# Mutating a nanobody against a fungal catechol O-methyltransferase

The target was a catechol O-methyltransferase from the leotiomyceta fungi, and the binder was a nanobody, numbered here sequentially rather than by an antibody scheme.

Target sequence: MDQQKKRHHGGEGSILERSKEQQQQLREHILSQPAGKYVGKPWDLIQDIEAFATEKRLPMIFKSAKIQTSKGVLAALDPKPKTVVEFGTFVGTSAIAWAAMLQEFNGADAQDIKVFTFEFDESVAAVARDIIKTAGLDKIIEVHVGPGSESLKKLHAEGRVQQGQLDVVFIDHWEKHYLPDLKLCEELKLFHAGSVALADNTDMPGAPDYLAYVKKGGDGPVKYESESLVSQNERGPSIVEASKIVAV

Starting nanobody: QVQLQESGGGLVQAGGSLRLSCAASGNIFSIYAMGWYRQAPGKEREFVASISDDGSTNYADSVKGRFTISRDNAKNTVYLQMNSLKPEDTAVYYCAVRAFLGPDTRYSDLYWGQGTQVTVSS

Backbone model:
């Protein structure tokens, strides 16, 4: 049995267990809204998720300030991005944002836009899928359960993310895995010149090996040019490290 | 449920030094990282420095060489030694802590203190 599932805690209920209960409450709140409320309105859905999280103190929601900063990066890409891989789904806020941006850039009826998002925890992934479906985005966004590196390898082996196909990778899971998972994208040759890697929370605790790697420009054929993008929310700065792939 | 208490702010002349401290308490499973941010009048809050549980440090370019961050894990306390202070260092300094939400280290969140004023006169 996977030791990461259902671990015994040495005291009163963990913050994570309460967070999972609040995630179910979020799911129930969103699903209780009028049918069709969020279809074609992914930004309204994101706003309602953020409002719920603020009111109920649900941690780990990717905030609108970071979303808007990231949108600027993606909007500047030419050609416009079509394939996003995300490490760390949680309740789906960022995945919904990526899908909404891909629709804005490529047209609402585009048939070749995809967001592949990876969530380790099956119960969290189930919440995200239900929320994603309320916006009608379940044909664009695919949530894969388990270690993100294994999901990416499987997708590549199946021809679902091919060599040179990855326009954007967003890394927002366990900071110790940031650099290994970036290097997996290199190993599978998924990037093209013009791809971008976005990494969340690089200021604190930081991902110092990841930052050192992208700031020096990489150490192999994939070359990076990096910038720390700072946005502000009501509680302080939100930092995303943006690394443009300038050569492969 | 995490409480952060900053101290050590005050008024100092340019070229002087101050040492800030911040103690974390409350319902904390474990602390991953501790750090400092600042907000000058009319400006947005900005990153200053952080230190992770393994002692790795990170500094904003504007403070490198002048500020030193350290932590005392036994006291759940972070310190910021600020030397060669300049008028542009004038700000409210906020303590921040990134704490794991449980034994599964894949999940963490960021907590903030209420801030302490640092004023550097020219």
């Amino acid at each position: 049995m996977d030791q990461q599932k259902k671990r015994h805690h040495g005291g009163e209920g963990s913050i994570l267990e309460r967070s999972k209960e609040q995630q179910q409450q979020l799911r129930e709140h969103i699903l209780s809204q009028p049918a069709g409320k969020y279809v074609g309105k992914p930004w309204d859905l994101i706003q309602d998720i953020e409002a719920f999280a603020t009111e109920k103190r649900l941690p780990m929601i990717f905030k609108s300030a970071k979303i808007q900063t990231s949108k600027g990066v993606l909007a500047a890409l030419d050609p416009k991005p079509k394939t996003v891989v995300e490490f760390g789904t949680f309740v789906g806020t960022s995945a919904i944002a990526w899908a909404a941006m891909l629709q804005e850039f490529n047209g609402a009826d585009a048939q070749d836009i995809k967001v592949f998002t990876f969530e380790f925890d099956e119960s969290v992934a189930a919440v995200a899928r239900d929320i994603i479906k309320t916006a009608g985005l379940d044909k664009i966004i695919e949530v894969h359960v388990g270690p993100g590196s294994e999901s990416l390898k499987k997708l590549h082996a199946e021809g679902r993310v091919q060599q040179g196909q990855l326009d954007v990778v967003f890394i927002d899971h366990w900071e110790k895995h940031y650099l290994p998972d970036l290097k997996l994208c290199e190993e599978l040759k998924l990037f093209h010149a013009g791809s971008v890697a976005l990494a969340d929370n690089t200021d604190m605790p930081g991902a110092p090996d990841y930052l050192a790697y992208v700031k020096k420009g990489g150490d192999g054929p994939v070359k990076y040019e990096s910038e720390s993008l700072v946005s502000q929310n009501e509680r302080g700065p939100s930092i995303v490290e943006a690394s443009k792939i300038v050569a492969v | 449920q995490v409480q952060l208490q900053e101290s050590g702010g005050g008024l100092v002349q340019a070229g002087g030094s101050l040492r800030l401290s911040c103690a974390a308490s409350g319902n904390i499973f474990s602390i991953y990282a501790m750090g400092w941010y600042r907000q000058a009048p009319g400006k947005e809050r900005e990153f200053v420095a952080s230190i992770s549980d393994d002692g790795s440090t990170n500094y904003a370019d504007s403070v490198k060489g002048r500020f030193t961050i350290s932590r005392d894990n036994a006291k759940n306390t972070v310190y910021l030694q600020m030397n060669s202070l300049k008028p542009e260092d004038t700000a409210v300094y906020y303590c921040a802590v990134r704490a794991f939400l449980g034994p599964d280290t894949r999940y963490s969140d960021l907590y903030w203190g209420q801030g302490t004023q640092v004023t550097v006169s020219s």

The site spanned the target's Ile15 and Leu16 in a helix, loop residues Pro59, Met60, Trp174 and Asp203 to Pro205, and the stretch from Gln232 to Pro237. All structures and binding outcomes here came from a prediction model, and none was measured in the lab.

## 1. Candidate P103S

P103S left the modelled interaction essentially unchanged. Neither proline nor serine at this CDR3 position kept a lasting contact with the target, so there was apparently little to gain or lose.

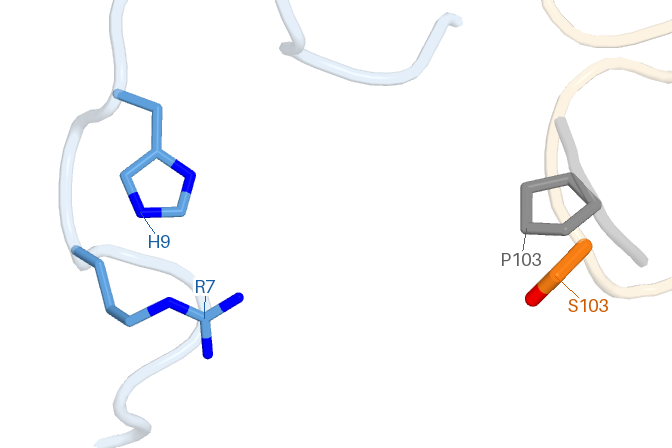
P103S near target Arg7 and His9, with the old side chain gray, the new one orange and target residues blue. These views use one predicted model apiece and draw its polar contacts as dashes; the text follows the consensus of the predictions, so the two can differ.

## 2. Candidate M34F

With M34F in CDR1, the nanobody was about as likely to bind, by the model. Both side chains only grazed target Met204. This position usually points into a nanobody's core, which may explain the indifference.

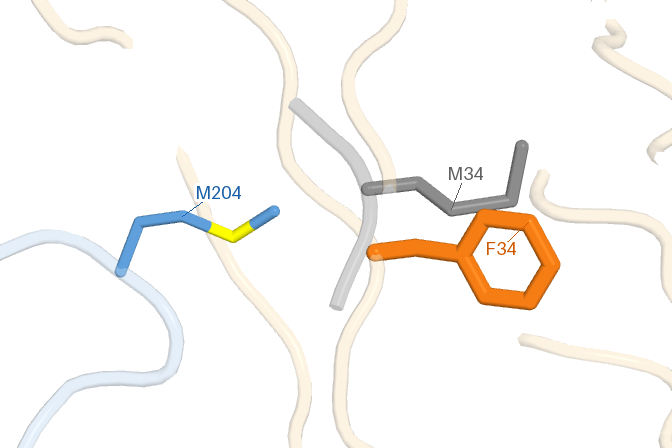
M34F beside target Met204.

## 3. Candidate S50I, T105F

S50I with T105F weakened the modelled interaction, and the nanobody could not be placed reliably. In CDR2, Ser50 had hydrogen-bonded to the backbone of target Asp203, which an isoleucine side chain cannot do. In CDR3, Thr105 had rested against target Trp174, where a rigid ring might fit poorly. Either mutation could have been responsible.

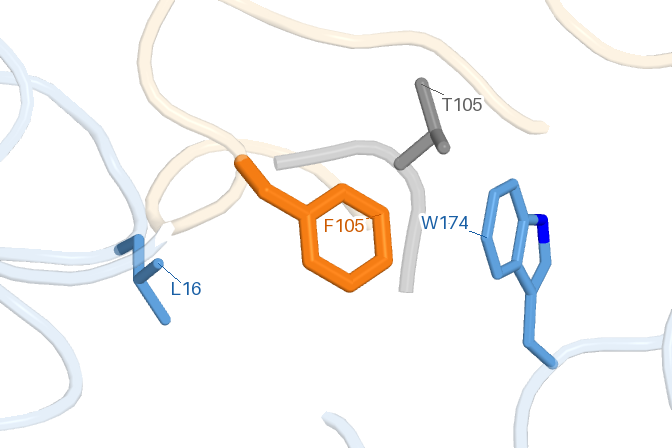
T105F overlaid on the earlier pose, with target Leu16 and Trp174.

## 4. Candidate A33T, Y107F

Combining A33T and Y107F made binding less likely, by the model, and left the pose uncertain. Ala33 in CDR1 had nestled against target Met204 and Pro205, perhaps with no room for branching. Tyr107 in CDR3 had touched target Leu16 and Met60 and hydrogen-bonded to Glu119, and phenylalanine lacks its hydroxyl. The two effects could not be separated.

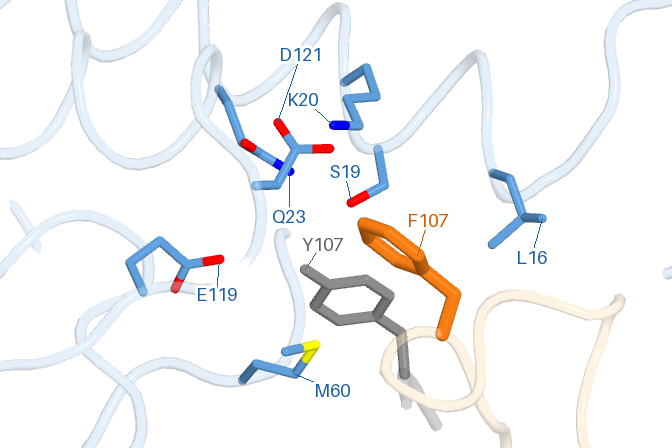
Y107F among target residues including Leu16, Met60 and Glu119.

## 5. Candidate D54E, D104G

D54E with D104G strengthened the modelled interaction, and this became the best design so far. In CDR2, Asp54 had no consistent partner, whereas the longer Glu54 formed a salt bridge with target Lys176. In CDR3, Asp104 had brushed target Leu16, while Gly104 brushed Phe120 and Trp174.

The nanobody shifted, gaining hydrogen bonds from Ser50 and Asn58 to the target backbone at Pro205 and Asp203, respectively, while Tyr107 left target Met60. Both the new charge pair and glycine's flexibility may have helped.

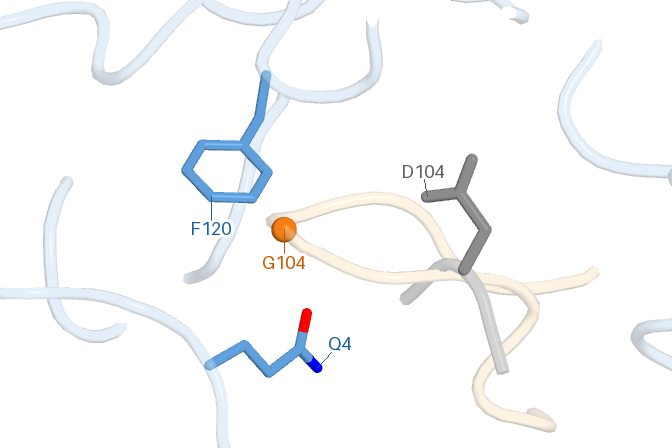
D104G with target Gln4 and Phe120, the old binder overlaid on the new pose.

## 6. Candidate F29Y, F100Y

F29Y and F100Y made no real difference to predicted binding. In CDR1, Phe29 had skimmed target Arg7, while Tyr29 lay against Lys6 and His9. In CDR3, Tyr100 reached target Trp174, where Phe100 had no stable partner. These added contacts brought no evident benefit.

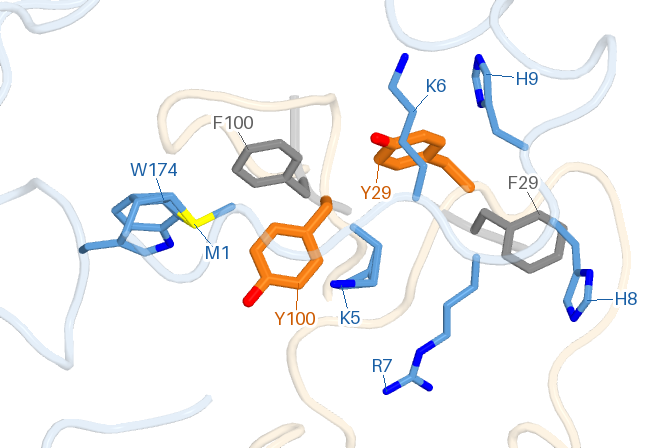
F29Y and F100Y with target residues including Lys6, His9 and Trp174.

## 7. Candidate S108D

The modelled interaction got weaker with S108D. Ser108 in CDR3 had lightly touched target Pro59 and Met60, but aspartate held no contact. The pose moved, separating the binder's Tyr32 and Ser50 from target Pro205, and its Leu101 from target Ile15. It also brought binder Arg106 near the like-charged target Arg235. The larger, charged side chain may have disturbed the loop's shape.

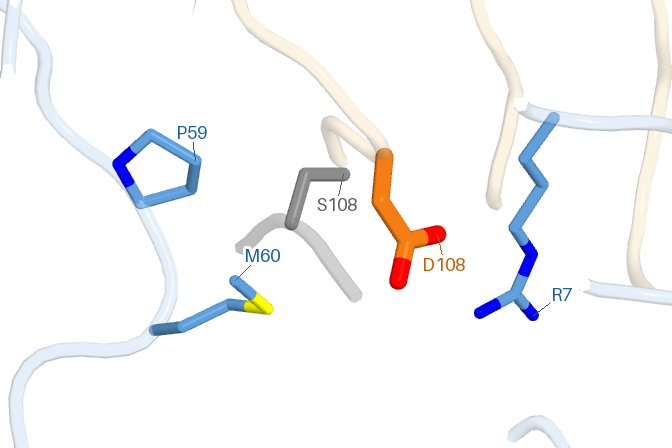
S108D with target Arg7, Pro59 and Met60.

## 8. Candidate G35V, L101Q

G35V plus L101Q left the nanobody far less likely to bind, by the model, with no dependable placement. Gly35 in CDR1 had just reached target Met204, so valine may have crowded that spot. Leu101 in CDR3 had sat against target Ile15, Pro59 and Met60, a hydrophobic patch probably ill suited to glutamine. Neither mutation was tried alone.

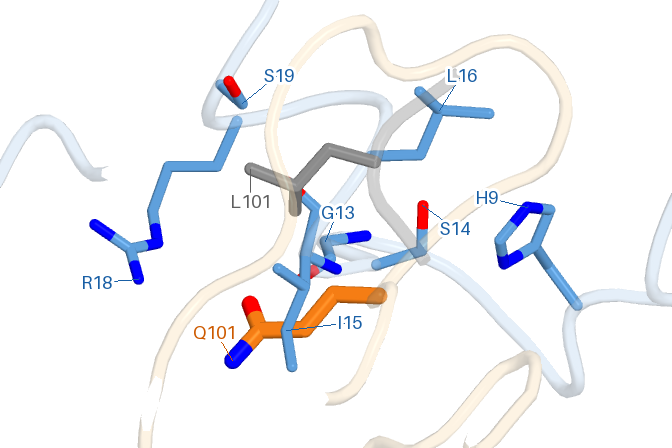
L101Q overlaid on the earlier pose, near target Ile15, Leu16 and Ser19.

## 9. Candidate L101V, T105S

Under L101V and T105S, the modelled interaction weakened. Val101 kept target Met60 but lost leucine's contacts with Ile15 and Pro59. Ser105 touched Met60 instead of threonine's partners, target His173 and Trp174. Binder Ala96 and Leu110 gained contacts with target Met204 and Arg235, respectively, but these apparently did not make up for shortening both CDR3 side chains.

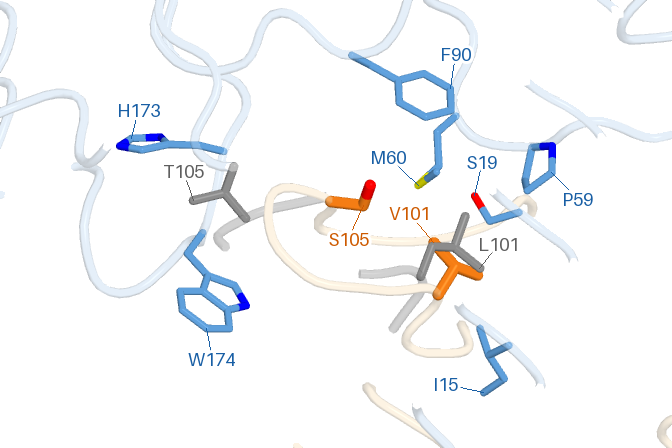
L101V and T105S with target residues including Ile15, Met60, His173 and Trp174.

## 10. Candidate Y32E, G104D

By the model, Y32E with G104D made binding less likely, and no trustworthy pose emerged. Tyr32 in CDR1 had leaned on target Trp174 and Pro205, so glutamate replaced a ring with a negative charge near target Glu175. G104D restored the original aspartate where glycine had skimmed target Phe120 and Trp174. Either could have hurt.

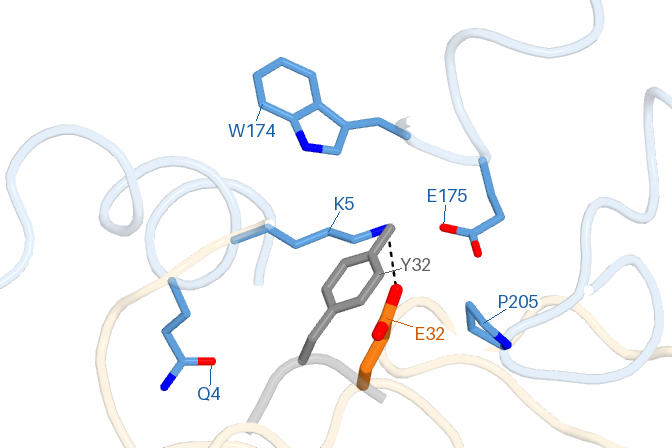
Y32E near target Trp174, Glu175 and Pro205.

## 11. Candidate F29Y, F100R

Predicted binding held steady with F29Y and F100R. Tyr29 traded a faint contact with target Arg7 for faint ones with His8 and Glu12. Arg100 only grazed target Trp174, where Phe100 had no regular partner. Both positions seemed peripheral in this pose.

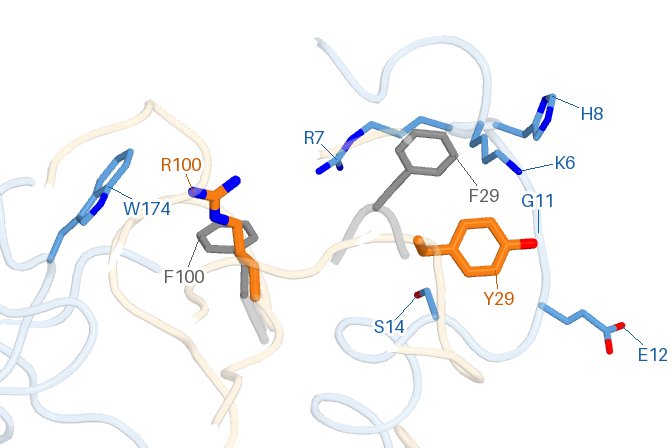
F29Y and F100R with target residues including His8, Glu12 and Trp174.

## 12. Candidate D109Q

D109Q left the nanobody roughly as likely to bind, by the model. Asp109 in CDR3 had touched target Pro59, hydrogen-bonded to the Met60 backbone and formed a salt bridge with Arg235. Gln109 merely brushed Ile15 and Pro59. The pose shifted, bringing binder Leu101 and Thr105 onto target Leu16 and binder Arg106 onto target Trp174, which perhaps compensated.

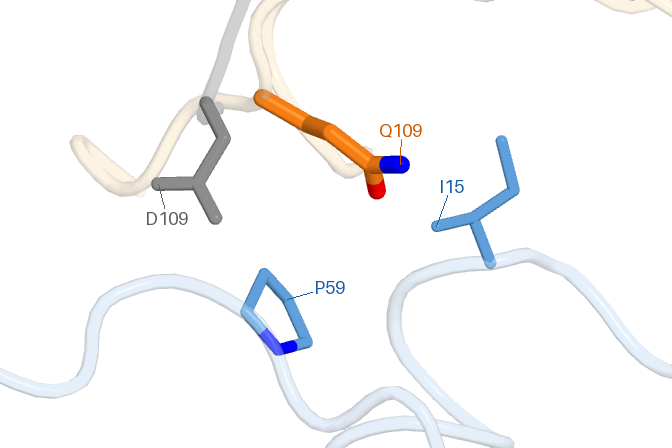
D109Q with target Ile15 and Pro59, the old binder overlaid on the new pose.

## 13. Candidate S108N

S108N gave a weaker modelled interaction and an unreliable pose. Serine's light contacts with target Pro59 and Met60 hardly explained this. Since neutral asparagine and charged aspartate both did worse, size or loop geometry seemed a likelier cause than charge.

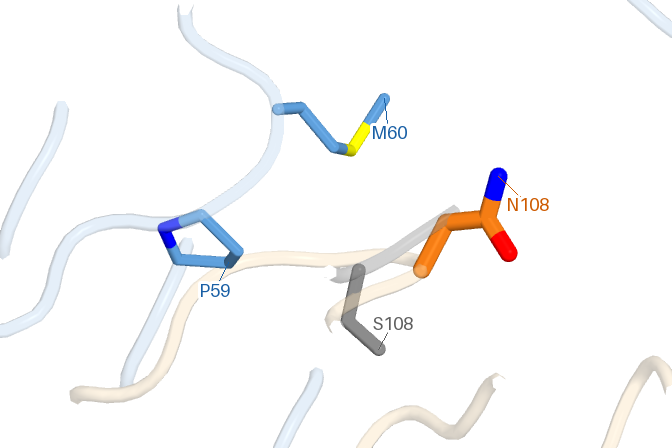
S108N overlaid on the earlier pose, beside target Pro59 and Met60.

## 14. Candidate T105R

With T105R, the nanobody was more likely to bind, by the model, and the mutation was carried forward. Arg105 kept threonine's partners, target His173 and Trp174, while binder Leu101 lost target Met60. The contacts did not explain the gain, although arginine's long, flexible chain and flat cationic tip can suit a tryptophan ring.

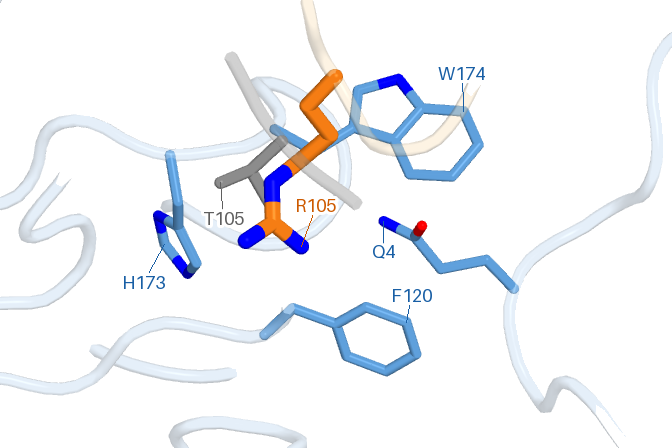
T105R with target Gln4, Phe120, His173 and Trp174.

## 15. Candidate F100P, L110S

F100P with L110S made the modelled interaction much stronger, and both were kept. In the best design so far, CDR3's Phe100 had rested on target Arg7 and its Leu110 on target Met204. Pro100 only skimmed Ile15 and Leu16, and Ser110 only skimmed Met204 and Arg235.

The pose shifted, with CDR1's Ile28, Ile31 and Tyr32 settling on target Gly11, Glu12 and Ile15, respectively, as Tyr32 left Glu175 and Pro205. The benefit probably came from reshaping CDR3, though neither mutation could be credited alone.

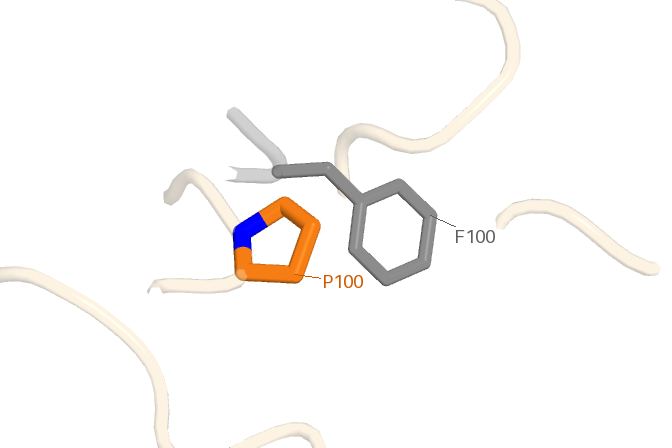
F100P, with the old binder overlaid on the new pose.

## The resulting design

Candidate 15 was the best overall, carrying D54E, F100P, D104G, T105R and L110S. It had a confidently predicted interface and was far more likely to bind than the starting nanobody, by the model.

Final sequence: QVQLQESGGGLVQAGGSLRLSCAASGNIFSIYAMGWYRQAPGKEREFVASISDEGSTNYADSVKGRFTISRDNAKNTVYLQMNSLKPEDTAVYYCAVRAPLGPGRRYSDSYWGQGTQVTVSS

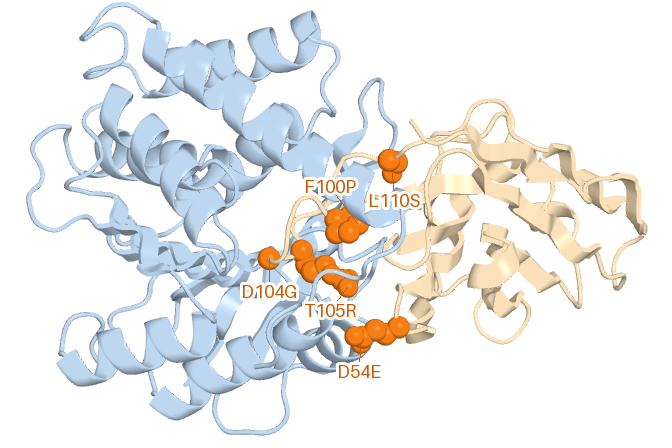
The final complex, with the target pale blue, the binder pale orange and mutated side chains as orange spheres.

## What the predictions favored

The target's Asp203 to Pro205 loop was central, and the predictions favored polar and aromatic side chains around it. In the final design, the binder's Tyr37, Ser50, Asn58 and Arg98 bonded to this loop, while Ala33, Phe47 and Tyr107 lay against it. Framework Arg45 and Trp112 held the target's Gln232 to Pro237 stretch.

Complementary charges surrounded that core: binder Glu54 with target Lys176, Arg98 with Asp203, Arg106 with Asp172, and Asp109 with Lys63 and Arg235, although position 109 had tolerated glutamine earlier. Binder Asp53 remained near the like-charged target Glu175.

The predictions also favored arginine at 105 against target Trp174, leucine at 101 against target Phe90, and bulky CDR1 side chains along the helix around target Glu12 and Ile15. Within CDR3, Pro100 with Ser110 was preferred, as was Gly104 alongside Glu54.

The clearest mutations to avoid were aspartate or asparagine in place of Ser108. Paired mutations gave less certain warnings against enlarging Ala33 or Gly35, removing the hydroxyl of Ser50 or Tyr107, making position 32 acidic, and shortening Leu101 or making it polar.